# Nanobody mutations against a DUF2513 protein

The nanobody covered a largely helical surface of a DUF2513 domain-containing protein from Bacilli, where exposed hydrophobic side chains lay among polar and charged ones. All structures and outcomes here were computed, not measured.

Target sequence: MITIGESFELFLETLKHSNPNVLTLSDELIEYYLLEGFAIEAPAYLSKFTLDRLSNEGIIDKEILGESKRLQSVYFLIDQMKVWDSPSIKKSSEWKEVFSLSDKICELVHKKWTDEEIEYLKTL

Starting nanobody: DVQLVESGGGSVQAGGSLRLSCAASGKTLSDVTIGWFRQAPGKEREGVAAGEDDDGYFYYADSVKGRFTVSLDNAENTVYLQMNSLKPEDTALYYCAATGDPPFGFGQLGPEAYWGQGTQVTVSS

Structure prediction before any mutation:
Amino acid sequence: MITIGESFELFLETLKHSNPNVLTLSDELIEYYLLEGFAIEAPAYLSKFTLDRLSNEGIIDKEILGESKRLQSVYFLIDQMKVWDSPSIKKSSEWKEVFSLSDKICELVHKKWTDEEIEYLKTL
Amino acid sequence: DVQLVESGGGSVQAGGSLRLSCAASGKTLSDVTIGWFRQAPGKEREGVAAGEDDDGYFYYADSVKGRFTVSLDNAENTVYLQMNSLKPEDTALYYCAATGDPPFGFGQLGPEAYWGQGTQVTVSS
Repeated sequence: MITIGESFELFLETLKHSNPNVLTLSDELIEYYLLEGFAIEAPAYLSKFTLDRLSNEGIIDKEILGESKRLQSVYFLIDQMKVWDSPSIKKSSEWKEVFSLSDKICELVHKKWTDEEIEYLKTL
Repeated sequence: DVQLVESGGGSVQAGGSLRLSCAASGKTLSDVTIGWFRQAPGKEREGVAAGEDDDGYFYYADSVKGRFTVSLDNAENTVYLQMNSLKPEDTALYYCAATGDPPFGFGQLGPEAYWGQGTQVTVSS
């Protein structure tokens, strides 16, 4: 079982791979970060287990938890749809919501914790 | 294991309302992510709404925001889709789906969703 700090680090990496800045990359890199990164990571590191663990330890608050659950739900829709190519990713309302939620969650995390505190939490 | 049964579909005139139900057996809905999907003839299936839990963390497709609301009745193990201000373009077969049990207890890649058979919604001008 990974540590709570490793869970937090992987949670943040999952959000990094679904950051709206990914859309500024080439089609090949967009698909790499989303298909080889986010799609593999989200089921594990945005799971109910991970979110509950981080919430129970106070690492993520109620607002971060809520937005993360919303992201998990949008992922469920995307997982059940045919929207995994670069043109669909750029046009899909569901993918737009993923990018928006990912950005919002990262913002909330950095509002709650300084960069130094985040690095410390990853060691726990 | 999970069986989902949709009901509440029907015909209604534009501007009308319908409430769809998705009753589950074999699994408690509060433990899983529930999605509503729809498919019109000749079109790809699209997501309508999804969420987990009874409180306010539901995603809605842009085309239905402000008109559709999902709610969960834990006592009846049923999820509802309240559809208001219906438009002809809402005409479709509506499905509920739920995530399957994870075989490994952590997030999963690939357990298939459980699907209901669907309920038809027809909105006439």

Numbering is sequential along each chain and follows no antibody scheme. Residues belong to the binder unless marked as the target's. Each variant was made from and compared with the reference, the best design so far, beginning with the starting nanobody.

## 1. G51Y/A113S

The G51Y/A113S variant was predicted to bind far more weakly than the reference. Gly51 in CDR2 had grazed target Ser73, and Ala113 in CDR3 had rested on target Phe76. The variant could not be placed reliably, so its contacts were unknown. Tyrosine may have lacked room at position 51, though neither mutation was tested alone.

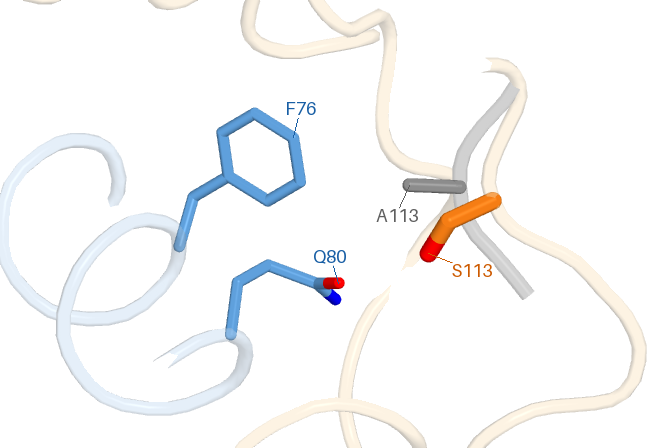
A113S laid onto the reference pose near target Phe76 and Gln80, with the old side chain gray, the new one orange and target residues blue. Here and below, any dashes link polar atoms that lie close in one sampled model; a bond that most other predictions lack is treated as absent in the text.

## 2. T33Y/Y59W/G105S

With T33Y/Y59W/G105S, the nanobody was expected to bind far less tightly. Thr33 in CDR1 had contacted target Ser73 and Phe76, while Tyr59 in CDR2 had lain against target Val74, Leu77, Glu94 and Glu97. Gly105 in CDR3 had no stable partner. No dependable pose emerged, perhaps because larger aromatic side chains crowded already occupied sites.

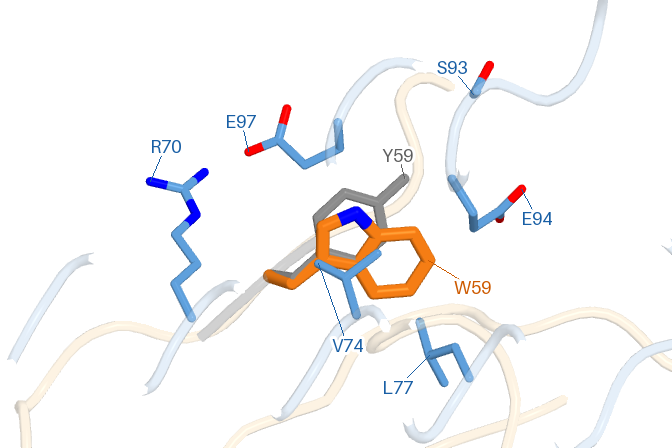
Y59W laid onto the reference pose near target Val74, Leu77, Glu94 and Glu97.

## 3. T33L/P102I

Carrying T33L/P102I, the nanobody improved in predicted binding and became the reference. Leu33 kept target Ser73 and Phe76 and also reached target Gln72, whereas CDR3 position 102 made no lasting contact before or after. Glu44 and Asp54 gained salt bridges to target Lys82 and Lys69, respectively, and Glu52 lost one to target Lys48. Leucine plausibly suited the neighboring phenyl ring, although removing proline could also have relaxed CDR3.

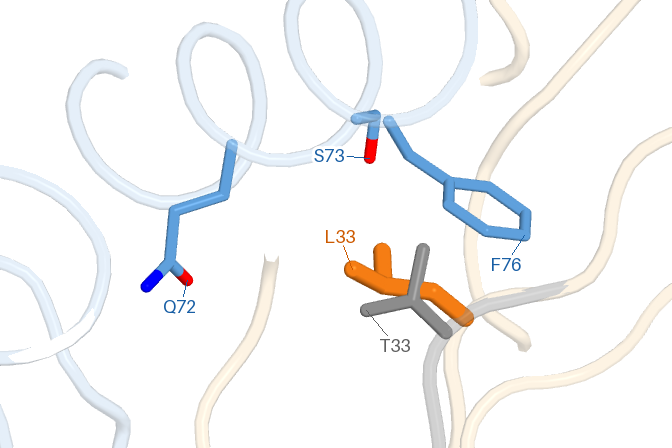
T33L beside target Gln72, Ser73 and Phe76.

## 4. D55K/G105R

Variant D55K/G105R brought a loss of predicted affinity. Asp55 in CDR2 had formed a salt bridge with target Arg70, and Gly105 had brushed target Pro43. Neither replacement found a steady partner, and the Glu44 and Asp54 bridges also disappeared. Reversing the charge beside target Lys69 and Arg70 was a likely cause, though Arg105 may have contributed.

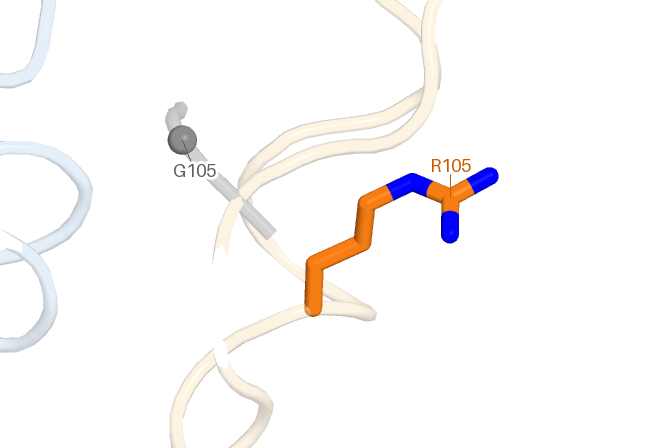
G105R with the old binder laid onto the new pose and no target residue near enough to draw.

## 5. G51A/Y59D/G105R

For G51A/Y59D/G105R, modelled binding was far weaker than that of the reference. Tyr59 had covered target Val74, Leu77, Glu94 and Glu97, while Gly51 and Gly105 had only skimmed target Ser73 and Pro43. The new arrangement was unresolved. Aspartate at 59 would remove a ring from hydrophobic neighbors and put negative charge near glutamates, which could explain part of the drop.

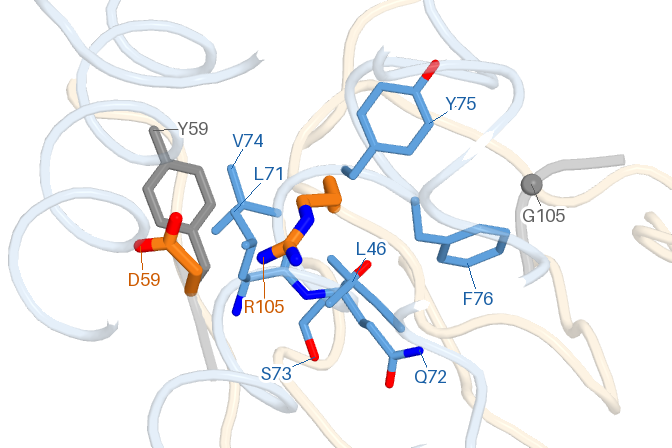
Y59D and G105R laid onto the reference pose, with target Ser73, Val74 and Phe76 among the residues drawn.

## 6. G51N/G105E

With G51N/G105E, the nanobody was predicted to hold the target much less firmly. The glycines had made glancing contacts with target Ser73 and Pro43, respectively, and their replacements could not be located with confidence. Position 51 may have needed glycine's small size or backbone freedom, but the contacts did not establish this.

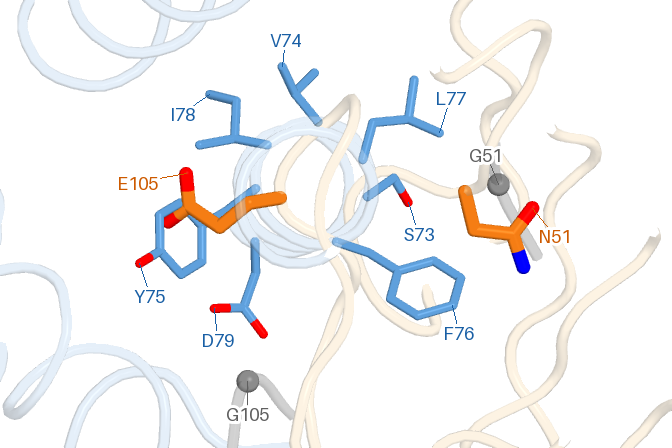
G51N/G105E laid onto the reference pose, with target Ser73 through Asp79.

## 7. T99R/G105D

Carrying T99R/G105D, the nanobody improved in computed binding, and both mutations were kept. In CDR3, Arg99 preserved threonine's contact with target Phe76 and added a salt bridge to target Asp79. Arginine's long chain and charged tip seemed well matched to that pair. Asp105 gave up glycine's faint contact with target Pro43. The pose also shifted, and Asp101 gained a hydrogen bond to the backbone of target Lys48 while Asp54 lost its bridge, so the cause may have been spread across the interface.

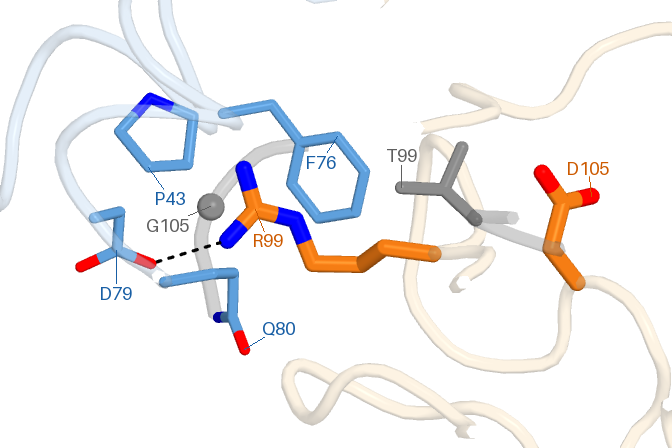
T99R/G105D with target Pro43, Phe76, Asp79 and Gln80.

## 8. D31R/L33Y

Variant D31R/L33Y led to a large loss of predicted affinity. Asp31 in CDR1 had just reached target Lys48, and Leu33 had nestled against target Gln72 and Phe76. No trustworthy complex was obtained. Arginine may have been repelled by the lysine, and tyrosine at 33, also present in variant 2, may have been too bulky.

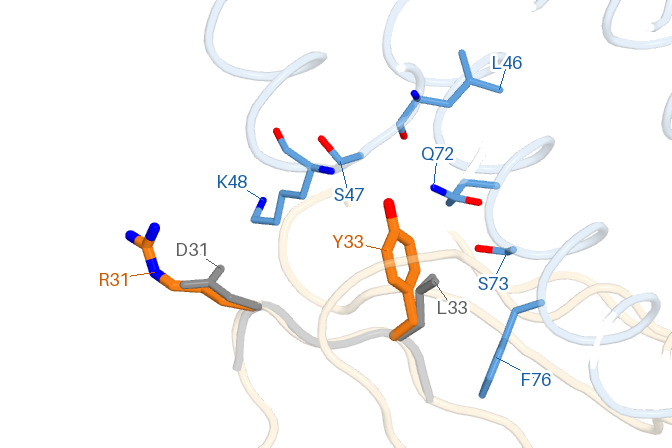
D31R/L33Y laid onto the reference pose near target Lys48, Gln72 and Phe76.

## 9. G35T/G51W

The computed binding of G35T/G51W was much weaker than that of the reference. Gly35 in CDR1 and Gly51 had lightly touched target Phe76 and Ser73, respectively, and the variant's placement was uncertain. Both glycines may have left space for the target helix to approach closely.

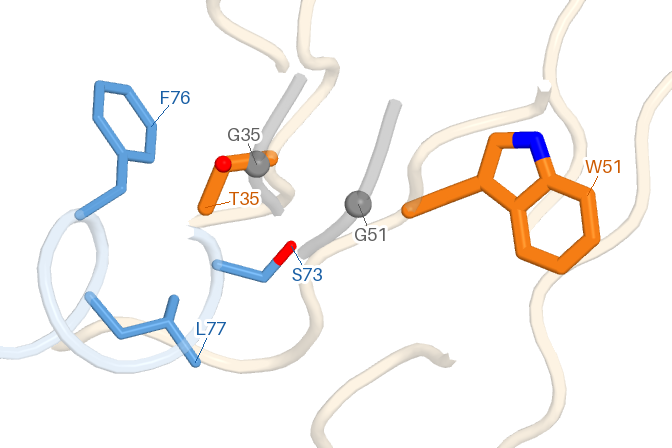
G35T/G51W with target Ser73, Phe76 and Leu77.

## 10. A50L/D55E

With A50L/D55E, the nanobody was expected to bind far less strongly. Ala50 in CDR2 had sat against target Ser73 and Leu77, and Asp55 had by then paired with target Lys69. The new contacts could not be assigned. Because glutamate preserved the charge, crowding by Leu50 seemed the likelier explanation, though the longer acid might also have fitted poorly.

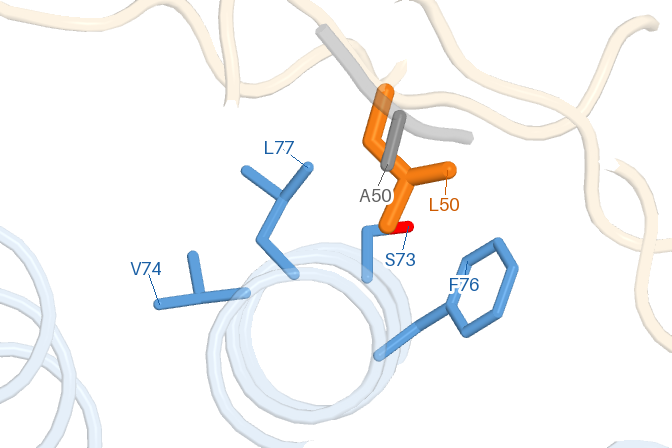
A50L beside target Ser73, Val74, Phe76 and Leu77.

## 11. Y59H/D101Y/I102Y

Carrying Y59H/D101Y/I102Y, the nanobody was severely impaired in predicted binding. His59 retained target Val74 and Glu97 but lost target Leu77 and Glu94. In CDR3, Tyr101 still met target Ser47 and Lys48, yet lacked aspartate's hydrogen bonds to the backbone of target Lys48 and Phe49. Tyr102 added only a marginal contact with target Pro43. Reduced packing and lost hydrogen bonds could both have mattered.

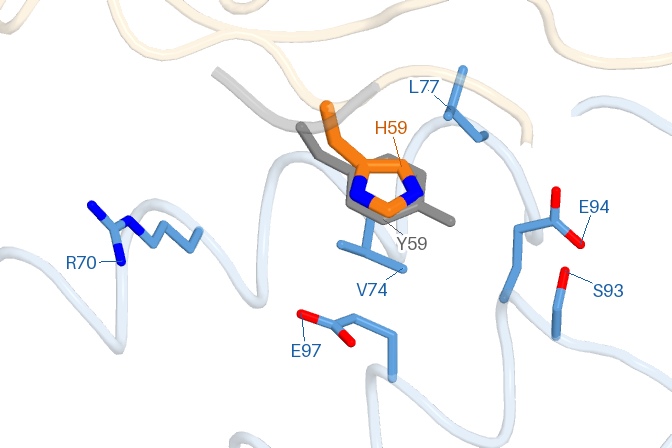
Y59H with target Val74, Leu77, Glu94 and Glu97.

## 12. L33G/A98M

Variant L33G/A98M showed a steep fall in predicted affinity. Leu33 had covered target Gln72 and Phe76, and Ala98 in CDR3 had been at the edge of the same phenylalanine. The model offered no convincing pose. Glycine may have left a gap beside the ring, while methionine may have overfilled a nearby space.

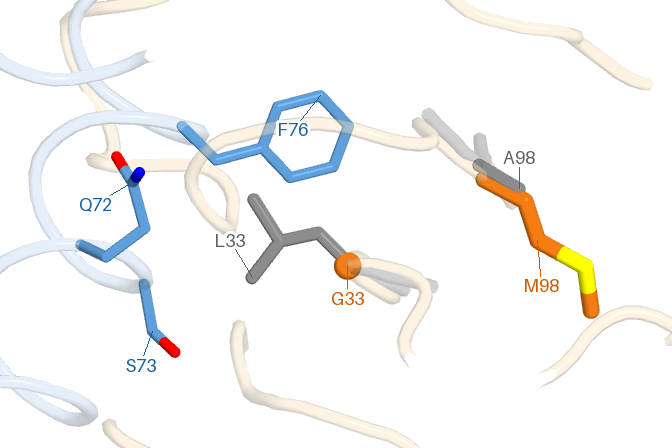
L33G/A98M laid onto the reference pose near target Gln72, Ser73 and Phe76.

## 13. Y57T/D101Q

For Y57T/D101Q, predicted binding was stronger than that of the reference, which it replaced. Thr57 in CDR2 lost tyrosine's contact with target Gly66. Gln101 stayed against target Lys48 but gave up target Ser47 and the backbone hydrogen bonds. Elsewhere, Glu52 settled against target Lys69 and Pro103 against target Phe49. These contacts did not clearly explain the gain, but Asp101's hydrogen bonds appeared dispensable.

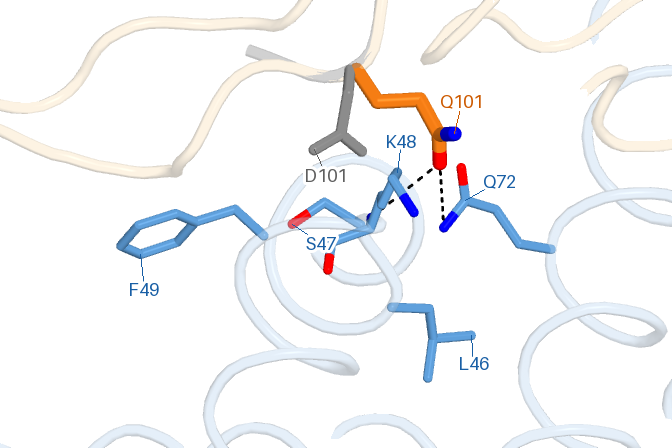
D101Q near target Ser47, Lys48, Phe49 and Gln72.

## 14. F104P/A113D

With F104P/A113D, the nanobody was expected to bind about as before, and the reference stayed. Phe104 in CDR3 had no regular partner, whereas Pro104 met target Ile2, Tyr45 and Phe49. Asp113 exchanged alanine's packing against target Phe76 and Gln80 for a hydrogen bond to that glutamine, and framework Trp115 lost its own hydrogen bond there. Gains and losses may have cancelled.

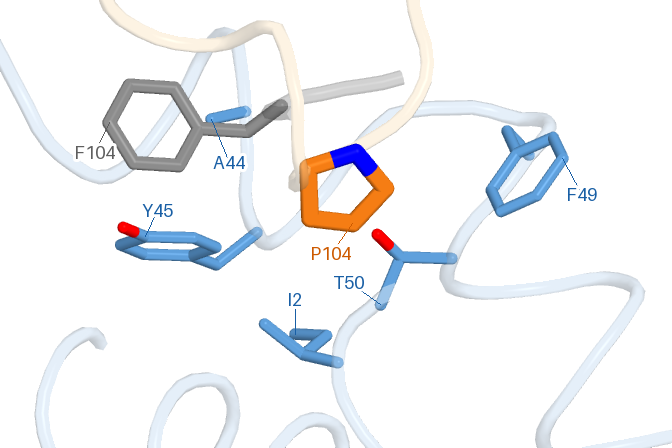
F104P beside target Ile2, Tyr45 and Phe49.

## 15. D31F/A50P

Carrying D31F/A50P, the nanobody fell far below the reference in modelled binding. Asp31 had leaned on target Lys48, and Ala50 on target Ser73 and Leu77. No reliable binding mode was found. Proline could have distorted the strand at position 50, and phenylalanine removed a negative charge near the lysine.

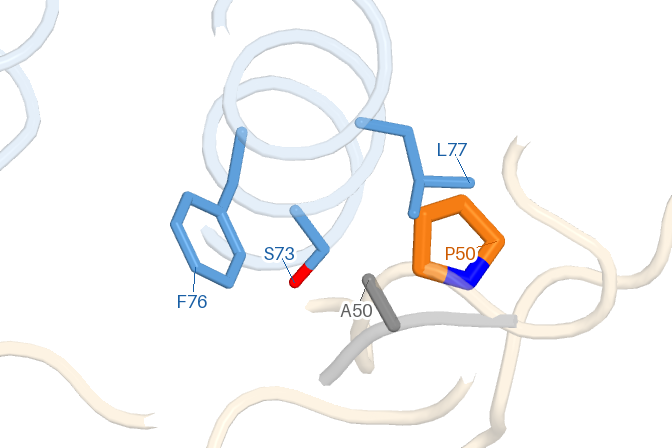
A50P laid onto the reference pose near target Ser73, Phe76 and Leu77.

## 16. E52L/F104P/A113D

Variant E52L/F104P/A113D gave a gain in predicted affinity and was retained. Leu52 in CDR2 lost glutamate's salt bridge to target Lys69 but still lay against that residue. Pro104 reached target Ile2 and Tyr45, and Asp113 again traded packing for a hydrogen bond to target Gln80. Only E52L distinguished this design from variant 14, tying the gain to it in this background. Leucine perhaps suited the lysine's hydrocarbon stem, leaving the charged tip to Asp54 and Asp55.

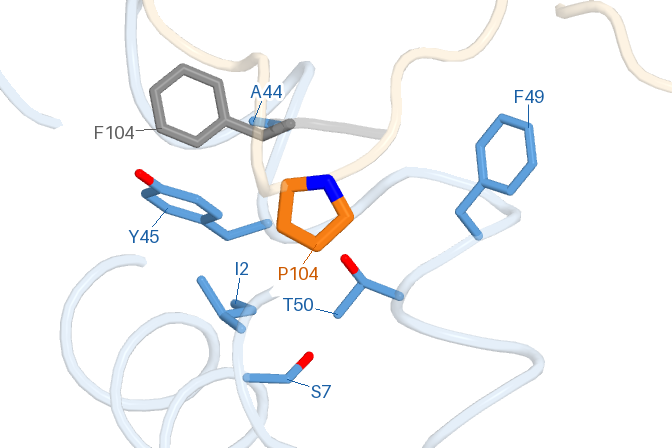
F104P with target Ile2, Ala44, Tyr45 and Phe49.

## The resulting design

Variant 16 was the best overall, with a confidently modelled interface and far stronger predicted binding than the start. It carried T33L/E52L/Y57T/T99R/D101Q/P102I/F104P/G105D/A113D.

Final sequence: DVQLVESGGGSVQAGGSLRLSCAASGKTLSDVLIGWFRQAPGKEREGVAAGLDDDGTFYYADSVKGRFTVSLDNAENTVYLQMNSLKPEDTALYYCAARGQIPPDFGQLGPEDYWGQGTQVTVSS

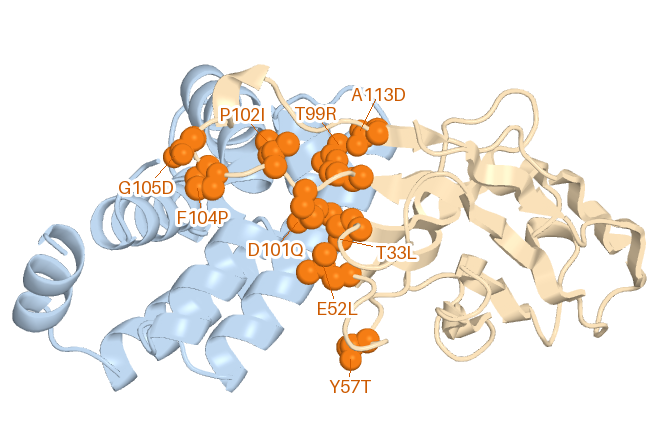
The whole final complex, with the target pale blue, the binder pale orange and side chains that differ from the start as orange spheres.

## What the predictions favored

The predictions favored close hydrophobic coverage of the target helix around Ser73, Phe76 and Leu77. This came from a medium aliphatic side chain at binder position 33, a small alanine at 50, and the rings of Phe37 and Tyr59. Arg99 combined contact with target Phe76 and a salt bridge to target Asp79.

Around that center, the preferred design set acids against lysines: Asp54 and Asp55 at target Lys69, with nonpolar Leu52 alongside, and Glu44 at target Lys82. Arg45 and Asp113 hydrogen bonded to target Gln80. CDR3 covered a second patch, with polar Gln101 at target Lys48 and Gln72, and nonpolar Ile102, Pro103 and Pro104 over target Pro43, Phe49 and Tyr45.

The predictions disfavored variants that replaced Gly51, Ala50 or Tyr59, put tyrosine or glycine at 33, or made position 55 positive. Those mutations always came with others, so each warning was an inference. Together they pointed to keeping small residues where the helix approached closely and avoiding positive charge beside the target's basic side chains.